Engineer: A tryptophan on one of the target's helices lies against the binder at this site. The target is the CO dehydrogenase/acetyl-CoA synthase complex subunit epsilon from Candidatus Bathyarchaeota, and the design is a 65-residue minibinder with two helices joined by a loop.

Target: MAAVEPWQRAEIPGPTKGFAIPKPEVAVALIRRAKRPILIVGHRASEEVLDQAKLVDYAAEVAEAGGIPVASSGSSFTELKKRGIQVSLMSAVEAAGRLVDPSWKGLNGLGPHDLALFMGLPYYVEWVILSGIKHFSNVKTMSLSRFYQPHASWSFSNLNLEEWSKSLKAIIKGLRSEK

Starting binder: SLSRREKFDLYVDTAMKELKRLGLIPLFEDEPDDDDDEIIEEHIEHFEHFFDYATYYFIRDLKEQ

Co-folded model of the target and the binder:
């Protein structure tokens, strides 16, 4: 995994920037440690292709492998539903707003989420949402996006498409291998 | 006083409007995405720094509400 580049560290007073995930096994361990993770899937997931599959297909496998409930927008929701994924139709902004609300009982009503995973949002949309969650809640976040997200709790460093697909496949494999 | 959810909503709504004004995110959800990737790569160093700076002080002011 590439080191964090200088331009990925904002020079502002305030909370620390997100930790670059050094290898996929660290992401797997963090996801497994979470009591109630949630996966938030944006519309770009039904549009982006990597290693001959749509990003939404990777999202479905993460959800299946990890047993993770999903909040998803329009077109990605339809594709996830067709695959039998437990998915709620909800924009990323609404899902994040619910995460920030301490009275929310989670997607399944079983309690609040302690880790939110993000896939398939436009970069600056995700950036704003992650910044909001960071500053107005205690919820931890993991960005599975290709580009570094400084306001996530954990994020990949910038990845090319090959590195990105390999990292996602390794996470999926790791989540499955101890179930 | 505003709840955490209300502060979050106000922040996100304001920040998203500014991103749309700057052309950093599309005005409509169904616009082509290829230009978005090029915009991010060309602007990331310059706009990310300014956005962190501006949003930090805006967030700090909201927290004090």
């Amino acid at each position: 995994m590439a080191a964090v580049e200088p331009w990925q560290r904002a020079e502002i007073p305030g909370p620390t920037k997100g930790f670059a995930i050094p290898k996929p096994e660290v992401a797997v361990a963090l996801i497994r440690r979470a009591k109630r993770p949630i996966l938030i899937v944006g519309h770009r997931a039904s549009e982006e292709v990597l290693d001959q599959a749509k990003l939404v297909d990777y999202a479905a496998e993460v959800a299946e492998a990890g047993g993770i409930p999903v909040a998803s927008s329009g077109s990605s929701f339809t594709e996830l539903k067709k695959r039998g994924i437990q998915v709620s139709l909800m924009s990323a902004v609404e899902a994040a707003g619910r995460l920030v609300d301490p009275s929310w009982k989670g997607l399944n009503g079983l309690g609040p989420h302690d880790l939110a995973l993000f896939m398939g949002l436009p970069y600056y949309v995700e950036w704003v949402i992650l910044s909001g969650i960071k500053h107005f809640s205690n919820v931890k976040t993991m960005s599975l996006s290709r580009f570094y997200q400084p306001h996530a709790s954990w994020s990949f460093s910038n990845l090319n498409l090959e590195e990105w697909s390999k990292s996602l496949k390794a996470i999926i494999k790791g989540l499955r291998s101890e179930k | 006083s505003l709840s955490r959810r209300e502060k979050f909503d106000l922040y996100v709504d304001t920040a998203m409007k500014e991103l749309k004004r700057l052309g950093l995110i599309p005005l409509f959800e169904d616009e082509p995405d290829d230009d978005d990737d090029e915009i991010i790569e060309e602007h990331i160093e310059h706009f990310e720094h300014f956005f962190d700076y501006a949003t930090y002080y805006f967030i700090r002011d909201l927290k004090e509400q």

Analyst: That is target Trp127, met by Phe51 and Asp52 of the binder's second helix. The first helix covers a largely nonpolar patch including target Val128 and Phe136. All structures and shifts in binding here are computed, not measured.

Engineer: The first step changes binder His49 to Leu. Good idea or bad idea?

Analyst: Neither, really. Predicted binding holds steady. Neither side chain makes a lasting target contact from this second-helix position, and the starting design remains the current lead.

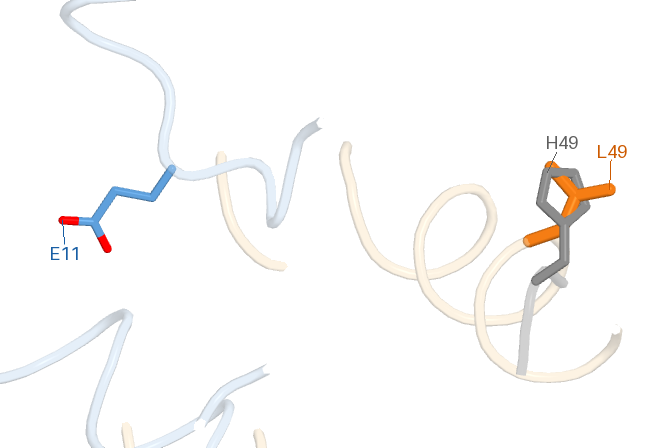
Binder His49 to Leu near target Glu11, with the old side chain gray, the new one orange and target residues blue. The close-ups each come from a single predicted structure, whose polar contacts are dashed; only those that persist from model to model count as bonds in the text.

Engineer: Is binder Arg4 to Lys with Glu45 to Asp predicted to improve on the current lead?

Analyst: No, they are roughly equal, so neither change is kept. In the first helix, Arg4 rests on target Pro102, whereas lysine only grazes target Val100 and Phe136. Binder position 45 has no steady partner either way.

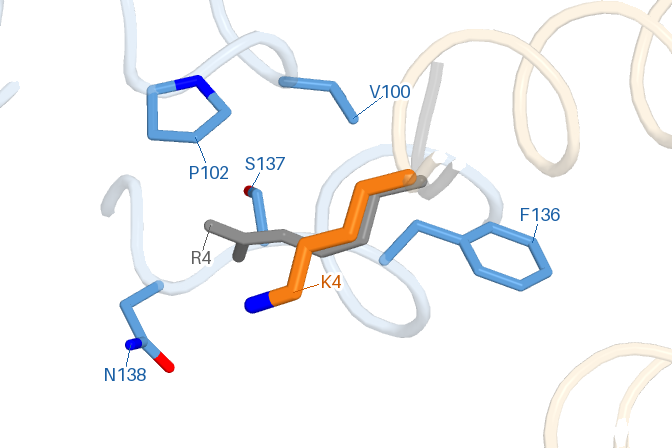
Binder Arg4 to Lys, with target Val100, Pro102 and Phe136.

Engineer: Tell me plainly whether binder Glu48 to Asp helps or harms.

Analyst: It helps predicted binding and becomes the current lead. From the second helix, glutamate hydrogen-bonds to target Tyr123. Aspartate keeps that bond, adds one to target Trp127 and sits against target Pro150, so the shorter chain probably places its carboxylate better. Elsewhere, binder Glu41 and Ile44 gain contact with target Phe147, while binder Asp33 loses its salt bridge to target Arg44.

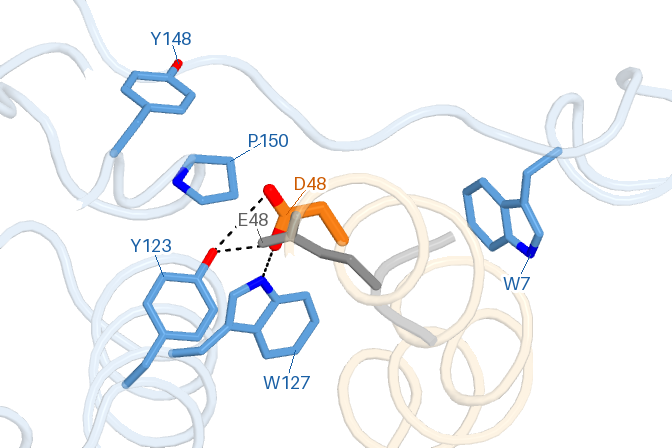
Binder Glu48 to Asp, with target Tyr123, Trp127 and Pro150.

Engineer: What does binder Phe47 to Met do to predicted affinity?

Analyst: It falls, so Phe47 stays. This second-helix ring lies against target Tyr124 and Trp127, and methionine keeps only Tyr124. A flexible chain may cover these aromatics less well. Binder Tyr53 also loses target Ile12, though binder Asp52 gains target Pro13.

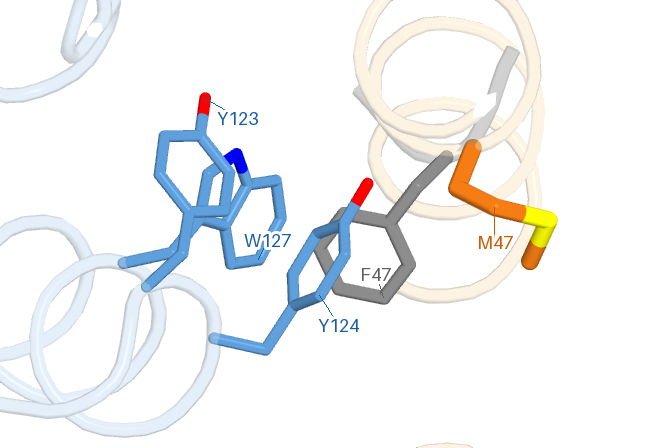
Binder Phe47 to Met, with target Tyr123, Tyr124 and Trp127.

Engineer: Which is expected to bind more tightly, the binder with Asp48 to His or the current lead?

Analyst: The current lead. Histidine still touches target Pro150 but gives up the hydrogen bonds to target Tyr123 and Trp127. Since glutamate also trails aspartate, this spot seems to want a compact hydrogen-bond acceptor.

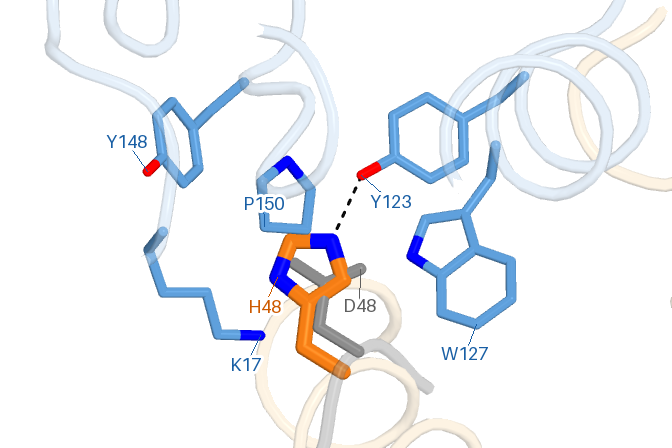
Binder Asp48 to His, with target Tyr123, Trp127 and Pro150.

Engineer: Briefly, binder Glu41 to Thr plus Phe47 to Tyr, and binding?

Analyst: The pair impairs it in the prediction and is dropped. In the second helix, Glu41 lies against target Phe147 and Asn158, while threonine only hydrogen-bonds to Asn158. Binder position 47 loses its hold on target Tyr124 and Trp127. The binder also shifts, rearranging first-helix contacts, and neither change can be blamed alone.

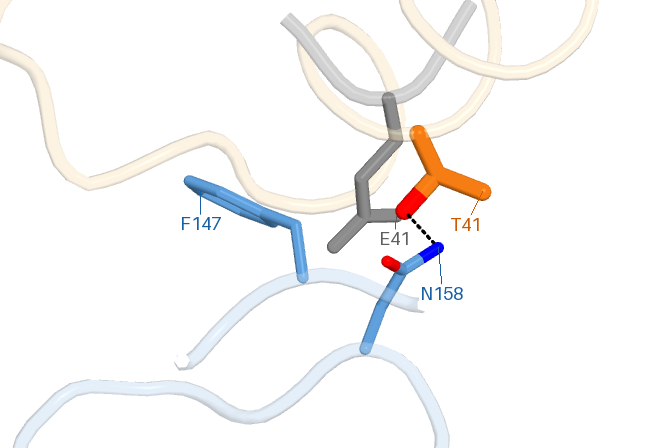
Binder Glu41 to Thr, with target Phe147 and Asn158.

Engineer: Binder Glu29 to Thr with Glu64 to Leu: good idea or bad?

Analyst: Neither. Modelled binding is about the same, and the current lead stands. In the loop, threonine gives up glutamate's contact with target His43, while binder position 64, near the chain's end, stays unengaged. Binder Glu41 also loses target Asn158, with no evident net cost.

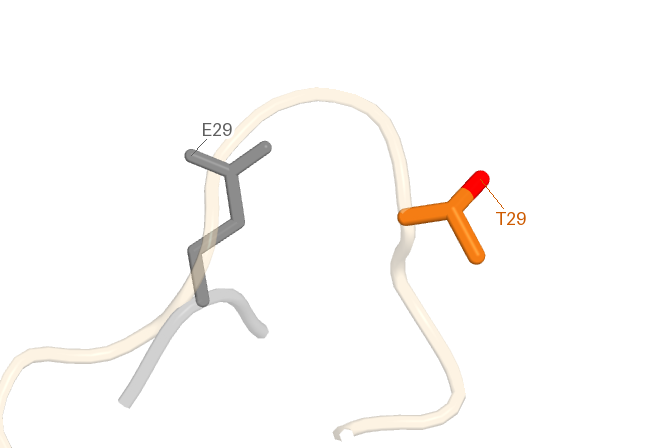
Binder Glu29 to Thr, with the old binder overlaid on the new pose and no target residue near enough to draw.

Engineer: Is binder Asp52 to Leu a predicted improvement?

Analyst: No, a setback, so Asp52 stays. Leucine touches target Ile12, Trp127 and His151, but its side chain cannot make aspartate's hydrogen bond to His151. Binder Phe47 also loses target Trp127. Added nonpolar contact apparently fails to repay those losses.

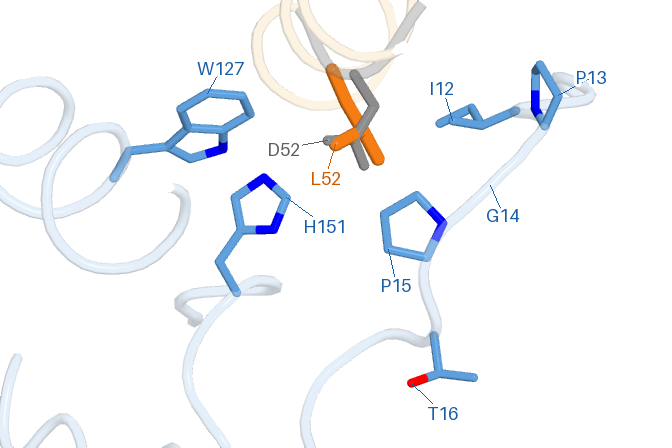
Binder Asp52 to Leu, with target Ile12, Trp127 and His151.

Engineer: Does binder Ile59 to Thr help or harm?

Analyst: It harms computed binding and is set aside. Late in the second helix, isoleucine leans on target His135, which the smaller, more polar threonine no longer holds. The binder moves, and the losses include the bond from its Asp48 to target Tyr123. Isoleucine may help seat the whole helix.

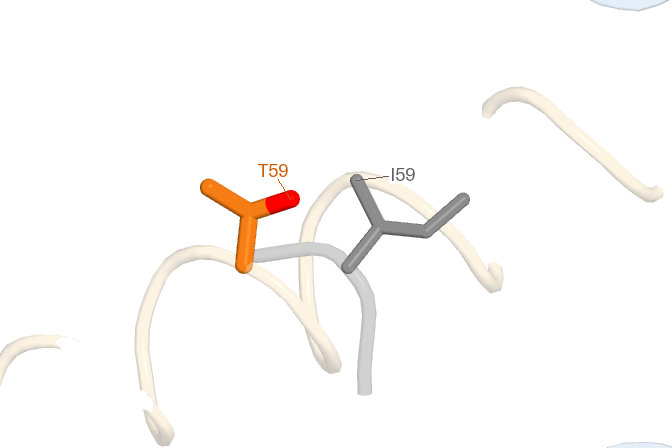
Binder Ile59 to Thr, with the old binder overlaid on the new pose and no target residue within drawing range.

Engineer: Describe predicted affinity after binder Lys7 to Trp.

Analyst: It falls, so lysine stays. Both side chains reach target Phe136 from the first helix, but binder Asp52, Tyr56 and Leu62 lose target Trp127, Pro13 and Phe136, respectively. The bulky ring may disturb how the second helix sits.

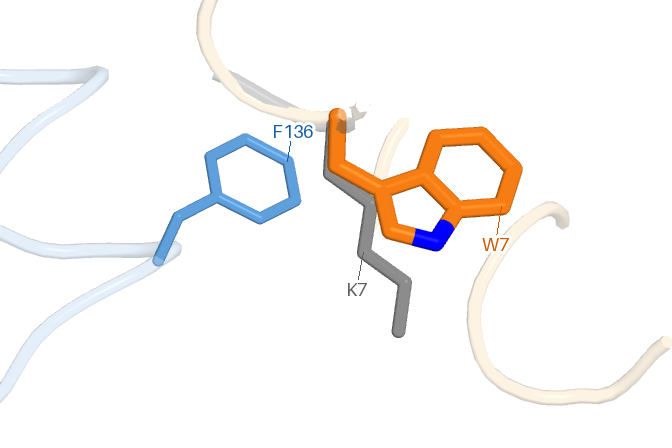
Binder Lys7 to Trp, with target Phe136.

Engineer: Compare binder Phe51 to Tyr with the current lead. Which is modelled as tighter?

Analyst: The current lead. Either ring meets target Trp127, while binder Leu19 loses target Val128 and binder Ile25 gains target Tyr124. The added hydroxyl may suit this nonpolar spot poorly, but the contacts don't settle it.

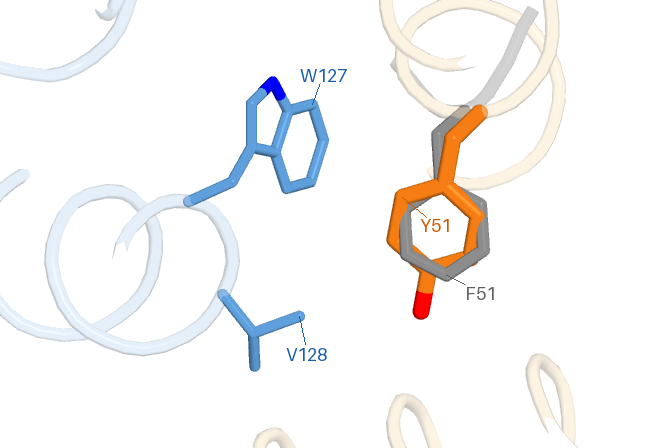
Binder Phe51 to Tyr, with target Trp127 and Val128.

Engineer: In short, binder Glu64 to Tyr and binding?

Analyst: No appreciable predicted effect, so it isn't kept. Like glutamate and leucine, tyrosine finds no steady target partner here.

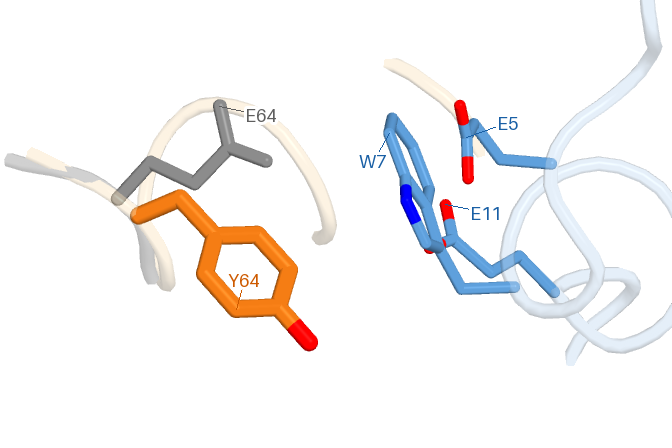
Binder Glu64 to Tyr, with target Glu5, Trp7 and Glu11.

Engineer: Is binder Tyr53 to Trp a good step or a bad one?

Analyst: A bad one; predicted binding drops, and Tyr53 stays. Both rings touch target Ile12 from the second helix. Binder Phe28 gains a backbone hydrogen bond to target Arg44, but binder Phe47 loses target Trp127, suggesting that the larger ring unsettles packing elsewhere.

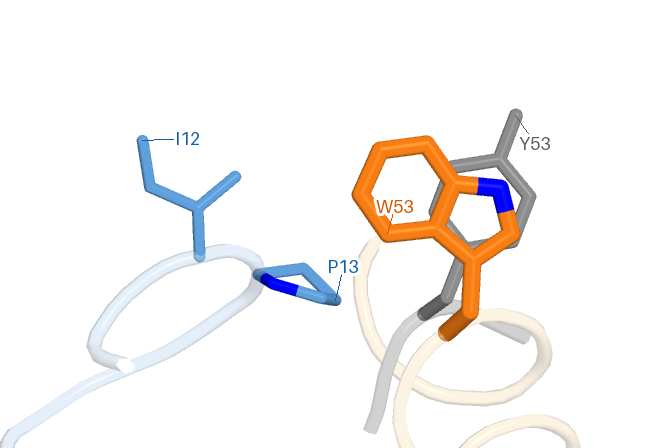
Binder Tyr53 to Trp, with target Ile12 and Pro13.

Engineer: Is binder Phe28 to Tyr expected to improve on the current lead?

Analyst: Yes, an improvement, and it is carried forward alongside Asp48. Neither ring makes a steady target contact from this loop position, so the contacts don't explain the gain.

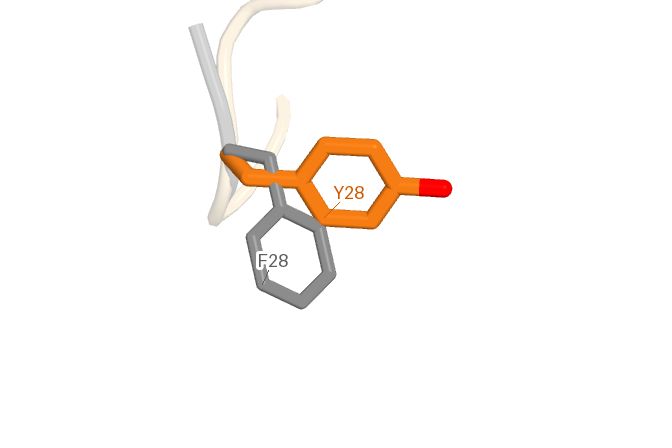
Binder Phe28 to Tyr, with no target residue close enough to draw.

Engineer: Plainly, does binder Leu24 to Arg help or harm?

Analyst: It harms predicted binding, so Leu24 stays. This loop leucine nestles against target Tyr124, which arginine merely brushes. A long charged chain probably covers that ring less well, even though binder Ile25 now reaches it and binder Arg4 gains target Pro102.

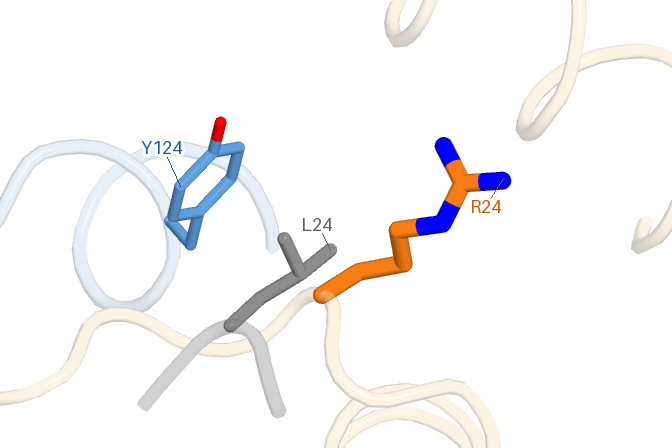
Binder Leu24 to Arg, with target Tyr124.

Engineer: How does predicted affinity respond to binder Phe47 to Trp with Leu62 to Trp?

Analyst: It falls sharply, and both are discarded. Binder position 47 keeps target Tyr124 but loses Trp127, and binder position 62, near the second helix's end, loses target Phe136. The bond from binder Asp48 to target Tyr123 goes too. Excess bulk is a plausible cause, but this step cannot divide the blame.

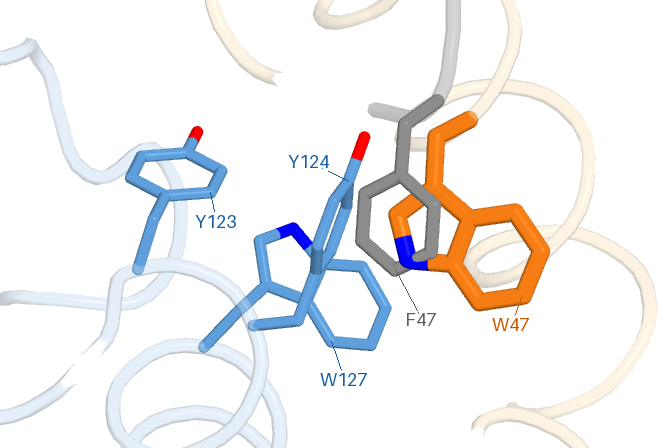
Binder Phe47 to Trp, with target Tyr123, Tyr124 and Trp127.

Engineer: Which is predicted to bind more tightly, the current lead or the binder with Ile44 to Leu and Arg60 to Glu?

Analyst: The variant, which becomes the current lead. In the second helix, leucine keeps isoleucine's contacts with target Tyr123 and Phe147 and adds Tyr124. Binder His43 gains a hydrogen bond to target Tyr124, and binder Phe47 reaches target Tyr123. Binder position 60 has no steady contact either way. Leucine's branching may fit these rings better, but its effect isn't separated from the charge reversal.

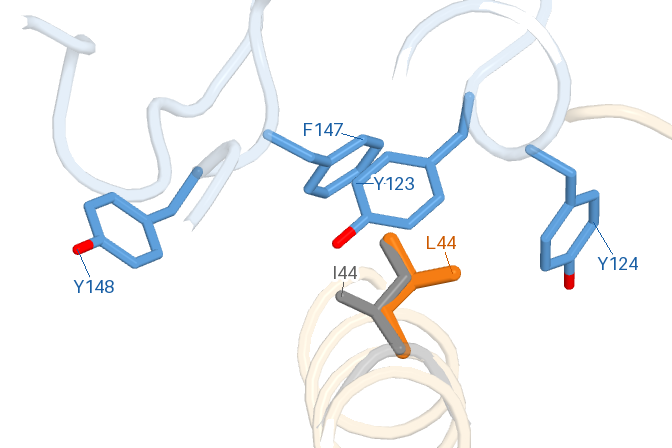
Binder Ile44 to Leu, with target Tyr123, Tyr124 and Phe147.

Engineer: Briefly, binder Lys7 to Tyr and binding?

Analyst: It greatly impairs predicted binding, so lysine stays. Tyrosine keeps target Phe136 and adds target Trp7, but the binder repositions. Its Glu41 leaves target Phe147 and Asn158, and its His43 loses the bond to target Tyr124. As with tryptophan, a ring here seems to cost contacts elsewhere.

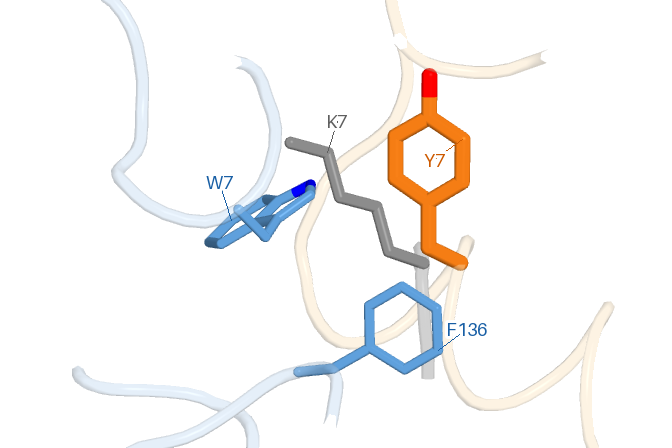
Binder Lys7 to Tyr, with target Trp7 and Phe136.

Engineer: Which design comes out best overall?

Analyst: The one carrying Glu48 to Asp, Phe28 to Tyr, Ile44 to Leu and Arg60 to Glu. Its predicted binding is far better than the starting design's, and its interface is modelled with confidence.

Final binder: SLSRREKFDLYVDTAMKELKRLGLIPLYEDEPDDDDDEIIEEHLEHFDHFFDYATYYFIEDLKEQ

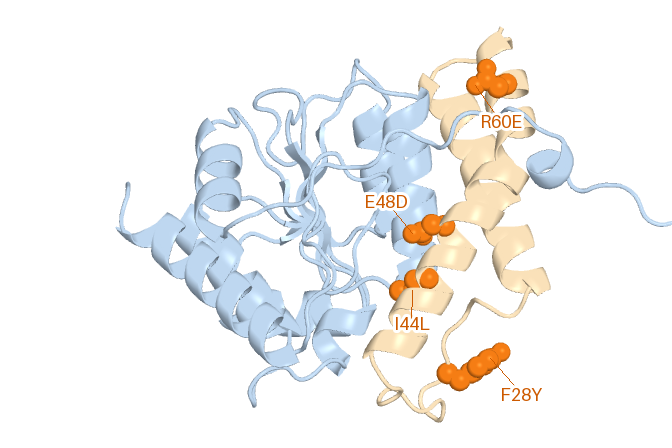
The whole final complex, with the target pale blue, the binder pale orange and side chains that differ from the start as orange spheres.

Engineer: What does this target want from a binder?

Analyst: The predictions favor short polar side chains set among closely fitted nonpolar ones. Binder Asp48 hydrogen-bonds to target Tyr123 and Trp127, and binder Asp52 to target His151. Around them, binder Phe47 and Phe51 cover target Trp127, and binder Leu44 meets target Tyr123, Tyr124 and Phe147, though that leucine is only judged together with binder Glu60.

Farther out, they favor aliphatic side chains: binder Leu24 on target Tyr124 and binder Ile59 on target His135. Binder Tyr28 is preferred for no visible reason. Binder Phe8, Tyr11, Val12 and Met16 cover the target's helical patch, and binder Arg5 pairs with target Glu94, but no step probes them.

They argue against large rings at binder position 7, enlarging its Phe51 or Tyr53, replacing its Phe47, making its aliphatic contacts polar, or giving up the aspartates' hydrogen bonds.